An aspartate on one strand of the target, a DUF4440 domain-containing protein from the Bacteroidota/Chlorobiota group, placed a negative charge beside a patch of hydrophobic side chains. A minibinder of 69 residues lay across both. All structures and outcomes described here were predicted by computation, and none came from an experiment.

Target sequence: MKYTFARSRSMAMTMSLLLGGLITNAQSNEQPTDIKVLTETILHLDSLFWQAYNACDVDKMATFFTDDVEFYHDKGGLTTTRATLMAVTQKGMCGNSNFRLRREPVKGSAKVFAMNNYGAILSGEHVFYILEKGKADRLDGRARFTHIWRFKDNEWKMHRVLSYDHGPALSAK

Starting binder: SEEELELKVARFRFLQMMAPFVRRLKARGLGTPDARDYVRQFERDYREAKREYREAKRELRRIRREREE

That aspartate was the target's D140, and it formed salt bridges with R24 and R28 on the binder's first helix. The same helix laid F14, M17, M18, F21 and L25 against a largely hydrophobic target surface that included F71, V88, M93, F99 and L101. From the binder's second helix, A35 and Y38 also met target F99. Each mutant was made from, and compared with, the best design so far, and every substitution was in the binder.

## Mutant 1: Q16Y

Q16, on helix 1, only brushed target K75 and G76. Following Q16Y, the predicted complex was far less stable than with the starting design. No reliable pose emerged, so the contacts could not explain the loss, and Q16 stayed.

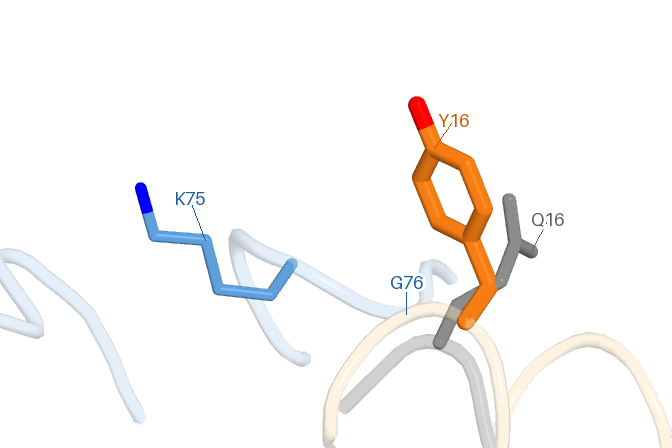
Q16Y laid onto the earlier design's pose near target K75 and G76, with the old side chain gray, the new one orange and target residues blue. Throughout, dashed lines are the polar contacts of just the one model drawn; the text goes by what most predictions agree on, which may be fewer bonds.

## Mutant 2: T32Y

T32, in the loop between the binder's helices, hydrogen-bonded to target E132. With T32Y, predicted binding went down sharply. The mutant could not be placed with confidence; perhaps the long tyrosine could not reproduce a bond made by a short threonine. T32 was kept.

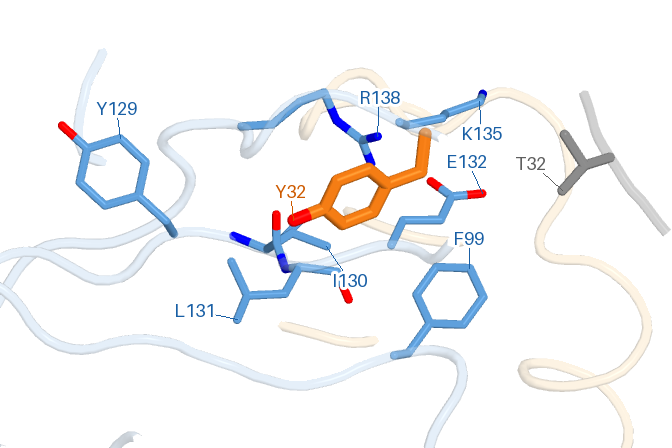
T32Y laid onto the earlier design's pose, near target F99, E132 and R138.

## Mutant 3: R24N

R24, on helix 1, paired with target D140 and rested against P168. Once R24N was made, the binder was expected to grip more loosely than the starting design. Its pose was uncertain, but a short, neutral asparagine cannot form a salt bridge, which plausibly mattered. R24 remained.

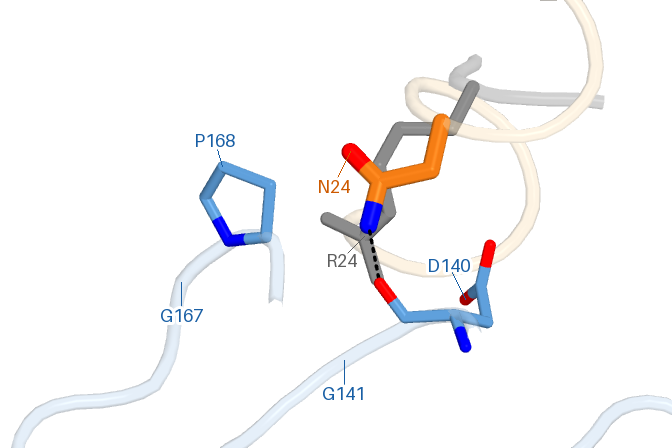
R24N beside target D140, G167 and P168.

## Mutant 4: Y38L

Y38, on helix 2, lay against target N96 and F99. Following Y38L, the modelled complex was less stable. There was no trustworthy pose to inspect, though leucine may have covered those residues less well than a flat ring. The tyrosine stayed.

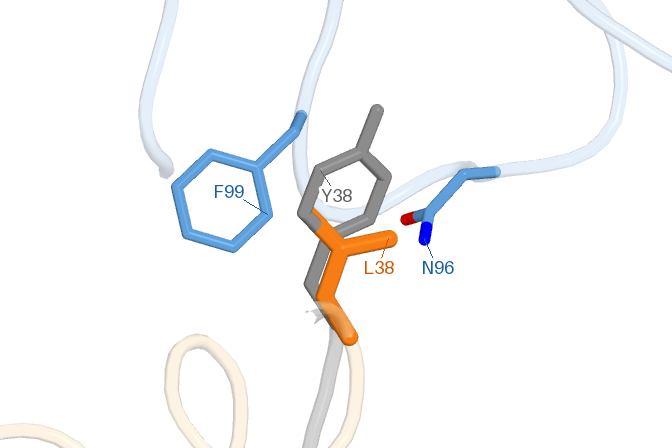
Y38L beside target N96 and F99.

## Mutant 5: Q16W and M17W

On helix 1, Q16 grazed target K75 and G76, while M17 sat against F71 and H73. When both became tryptophan, computed binding fell steeply. No dependable pose resulted. Two adjacent bulky rings may have crowded the interface, but neither could be blamed individually, and neither was kept.

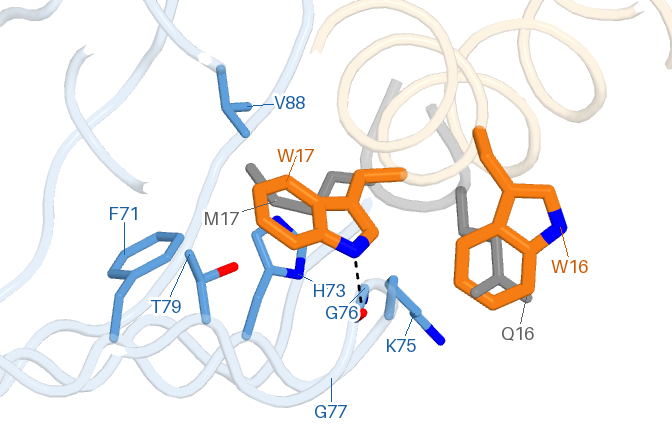
Q16W and M17W near target F71, H73, K75 and G76.

## Mutant 6: F21H

F21, on helix 1, touched the target's hydrophobic L101 and I130 as well as its charged D140. Once F21H was made, the binder was predicted to grip far more tightly than the starting design. H21 still met L101 and now hydrogen-bonded to D140. A ring with a polar edge probably suited this boundary, because phenylalanine offers a neighbouring carboxylate no hydrogen-bond donor. This mutant became the best design so far.

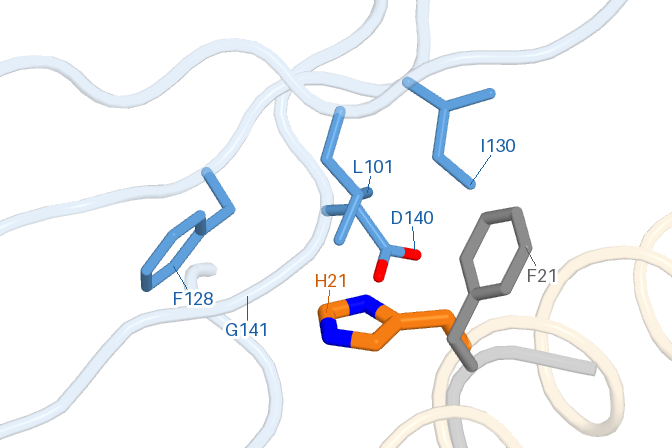
F21H among target L101, F128, I130 and D140.

## Mutant 7: F14S

F14, on helix 1, covered V88, T89, G92 and M93 on a target helix. Following F14S, the computed complex was less stable than the F21H design. The binder adopted a different pose, with S14 hydrogen-bonding to target D74 and the backbone of D165. Serine was probably too small and polar to hold the original hydrophobic patch, and it was not retained.

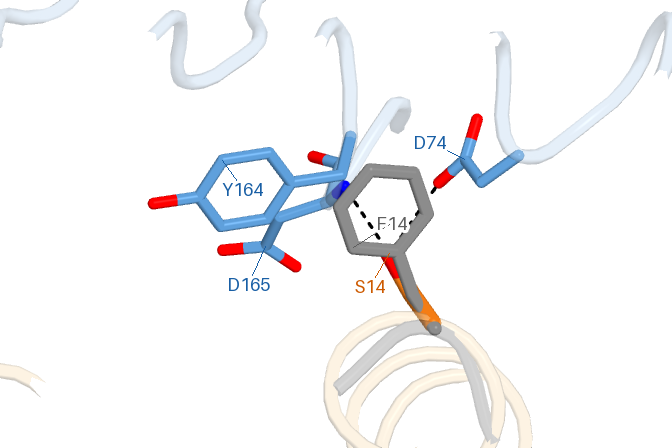
F14S, with the old binder laid onto the new pose, near target D74, Y164 and D165.

## Mutant 8: R13Q and F14M

On helix 1, R13 touched target G76 and hydrogen-bonded to the L78 backbone, while F14 covered the patch around V88. With R13Q and F14M, predicted binding went up.

Q13 bonded to the backbones of both G76 and L78, and M14 lay against V88 and T89. Binder M18 shifted from target L101 to G92 and M93, and binder R11 no longer sat close to the like charge of target K91. The extra bond, the repacking or reduced repulsion could each have helped. Both substitutions were carried forward, their shares unresolved.

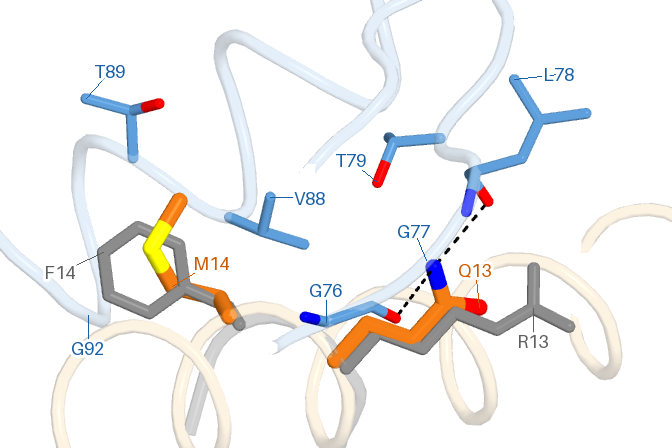
R13Q and F14M near target G76, L78, V88 and T89.

## Mutant 9: R11Y

R11, on helix 1, now only skimmed target V88. Once R11Y was made, the modelled grip was tighter than that of the best design so far. Y11 lay against target K91, whose long side chain probably suited a neutral ring better than another positive charge. Binder M14 gained target G92, M18 traded G92 for F99 and L101, and binder A35 lost F99. R11Y joined F21H, R13Q and F14M.

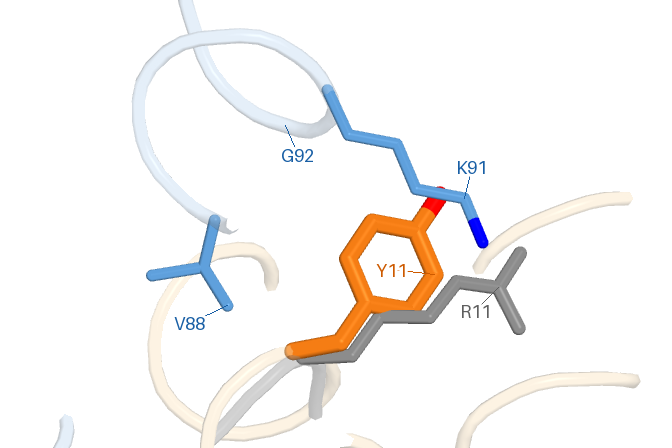
R11Y beside target V88, K91 and G92.

## Mutant 10: Y11P and Q13L

Y11 rested on target K91, and Q13 hydrogen-bonded to target T79 and the backbones of G76 and L78. Following Y11P and Q13L, the predicted complex was much less stable. P11 met target V88 instead, L13 touched G76 without any hydrogen bond, and several contacts elsewhere disappeared. Proline tends to disrupt helices and leucine has no polar group, so either could have been responsible. Both were dropped.

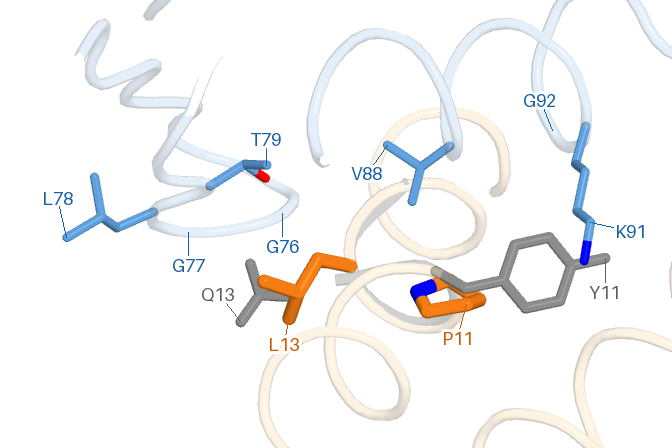
Y11P and Q13L near target G76, L78, T79, V88 and K91.

## Mutant 11: H21Y

H21 contacted target L101 and F128 and hydrogen-bonded to D140. With H21Y, computed binding stayed about level. Y21 pressed against all three but lacked the hydrogen bond, so that bond alone seemed unlikely to explain histidine's earlier advantage over phenylalanine. A ring carrying a polar group may have been what counted. H21 was retained.

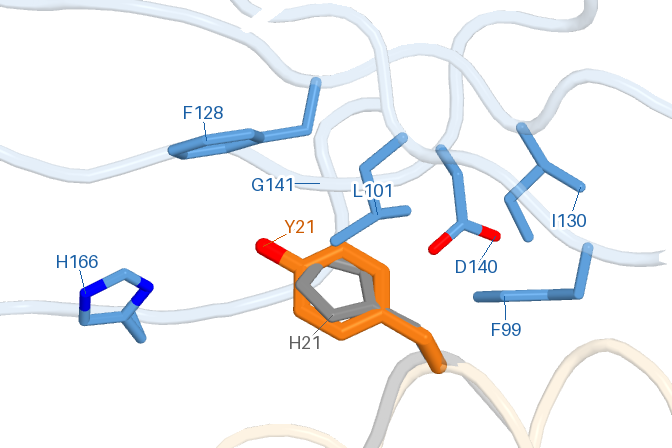
H21Y among target L101, F128 and D140.

## Mutant 12: D34N

D34, on helix 2, leaned on target N98. Once D34N was made, the binder was expected to grip about as tightly as before. N34 only grazed target N98 and F99. Binder T32 gained a bond to target E132, while binder M18 lost target F99 and R28 lost its salt bridge. These changes apparently balanced or mattered little, and D34 stayed.

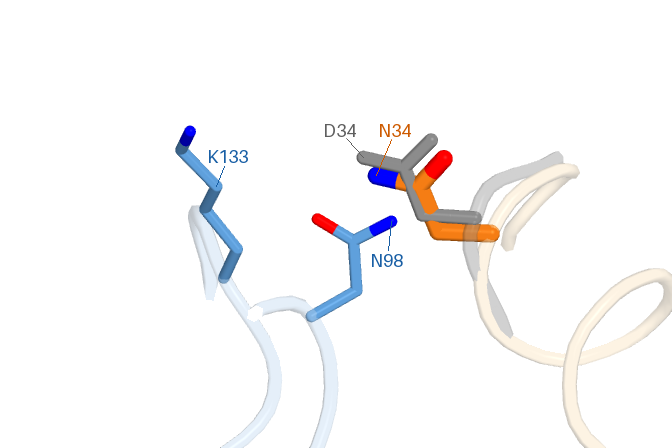
D34N near target N98 and K133.

## Mutant 13: R24Y

R24 lay against target D140 and P168, forming a salt bridge with the aspartate. Following R24Y, the modelled complex was far less stable. Y24 touched D140, G167 and P168 but offered no positive charge, and binder R28 also lost its bridge to D140. Together with R24N, this suggested that charge pairing mattered here and that packing could not replace it. R24 was kept.

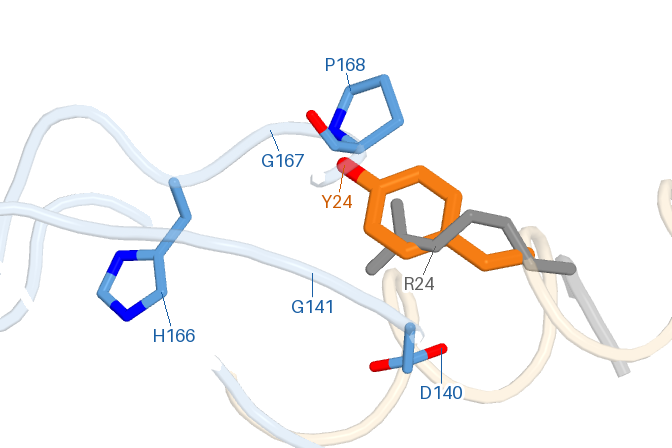
R24Y beside target D140, G167 and P168.

## Mutant 14: A10H and Y11I

On helix 1, A10 lightly touched target T79, T84 and V88, and Y11 rested on K91. With A10H and Y11I, predicted binding dropped greatly. The binder could not be reliably positioned, leaving the cause open: histidine may have needed too much room, or the tyrosine ring may have been missed. Neither substitution went forward.

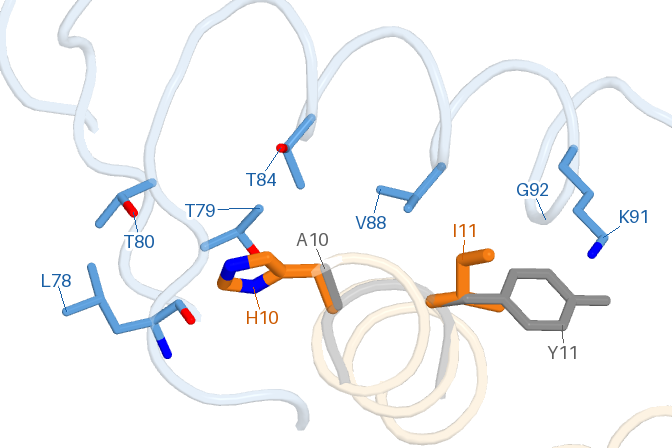
A10H and Y11I laid onto the earlier design's pose, near target T79, T84, V88 and K91.

## Mutant 15: M17I and M18R

In the middle of helix 1, M17 met target F71 and H73, and M18 met target M93, F99 and L101. Once M17I and M18R were made, the computed grip was about unchanged. I17 kept both partners and added G76, while R18 kept M93 and hydrogen-bonded to the G92 backbone. Arginine's hydrocarbon stem and polar tip may have offset some lost packing, although neither substitution was tested alone. Both methionines stayed.

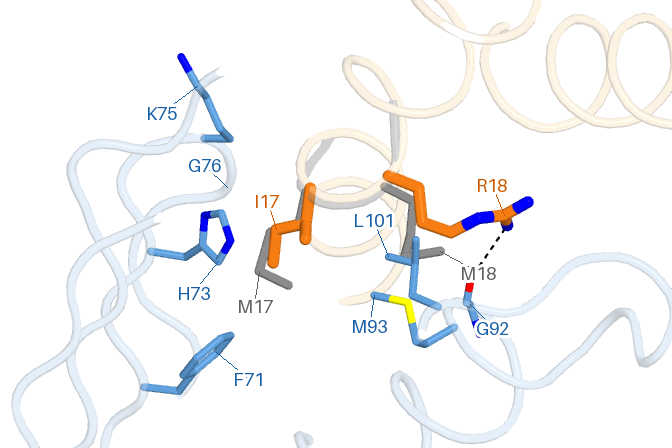
M17I and M18R near target F71, H73, G92 and M93.

## Mutant 16: A10L and Y38F

A10 scarcely reached target T79, T84 and V88, while Y38 lay against N96 and F99. Following A10L and Y38F, the predicted complex was far less stable. L10 pressed on T79 and T84, and F38 kept the tyrosine's partners. Binder M14 lost target G92, and M18 moved from L101 to G92. The larger residue at position 10 may have nudged the helix, but loss of the tyrosine hydroxyl could not be excluded as a cause. The pair was discarded.

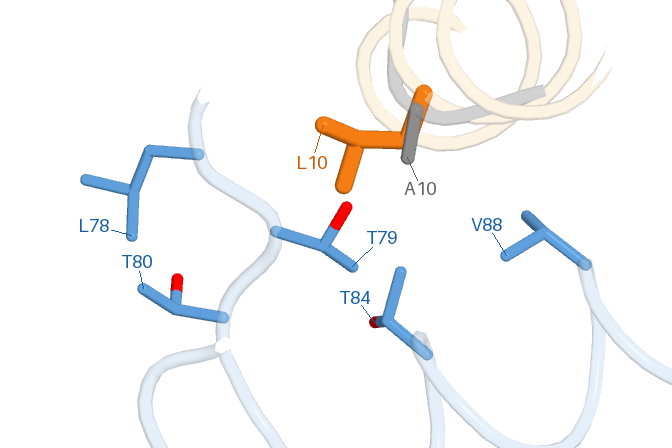
A10L beside target T79, T84 and V88.

## Mutant 17: L15Y

L15, on helix 1, made only glancing contact with target G92. With L15Y, modelled binding went down. Y15 merely brushed target K91. Binder Y11 gained target V88, M18 lost F99, and R28 lost its salt bridge. The same two losses had accompanied D34N without penalty, so the contacts gave no clear explanation. L15 remained.

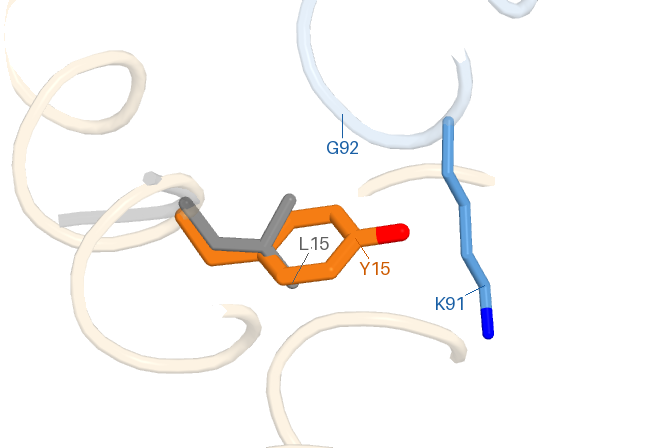
L15Y near target K91 and G92.

## Mutant 18: R28N

R28, late in helix 1, formed a salt bridge with target D140 but also lay against the positively charged R138. Once R28N was made, the binder was predicted to grip about as tightly as the best design so far. N28 hardly reached R138. Losing an attraction and a repulsion together may have cancelled out, and R28 was left in place.

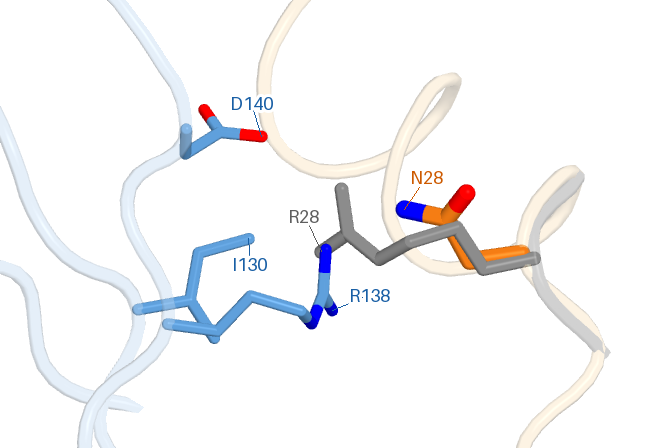
R28N near target I130, R138 and D140.

## The resulting design

The best design overall was mutant 9, carrying R11Y, R13Q, F14M and F21H. It was predicted to bind far better than the start, and its interface was modelled with confidence.

Final binder: SEEELELKVAYFQMLQMMAPHVRRLKARGLGTPDARDYVRQFERDYREAKREYREAKRELRRIRREREE

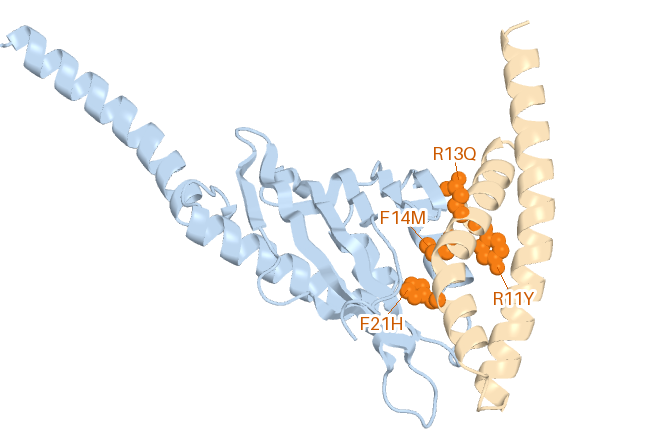
The whole final complex, with the target pale blue, the binder pale orange and the side chains that differ from the start as orange spheres.

The predictions favored an interface carried mainly by helix 1. Beside target D140, they preferred a polar ring at binder position 21, either histidine or tyrosine, and arginine at 24, whereas the arginine at 28 was dispensable. Earlier in the helix, they favored tyrosine at 11 against target K91, together with glutamine at 13 bonding to the target backbone and methionine at 14 covering target V88 and T89, the latter two supported as a pair. Methionines at binder positions 17 and 18 covered the hydrophobic middle of the site, where isoleucine and arginine together did about as well. Beyond that helix, the predictions supported keeping T32 in the loop and Y38 against target N96 and F99.

They disfavored neutral replacements for R24, serine at 14, leucine at 38, and tyrosine at 15, 16 or 32. Larger residues at 10, proline or isoleucine at 11, leucine at 13, tryptophans at 16 and 17 and phenylalanine at 38 also fared poorly, though only in double mutants. A side chain that scarcely touched this target did not reliably mark room for a bigger one.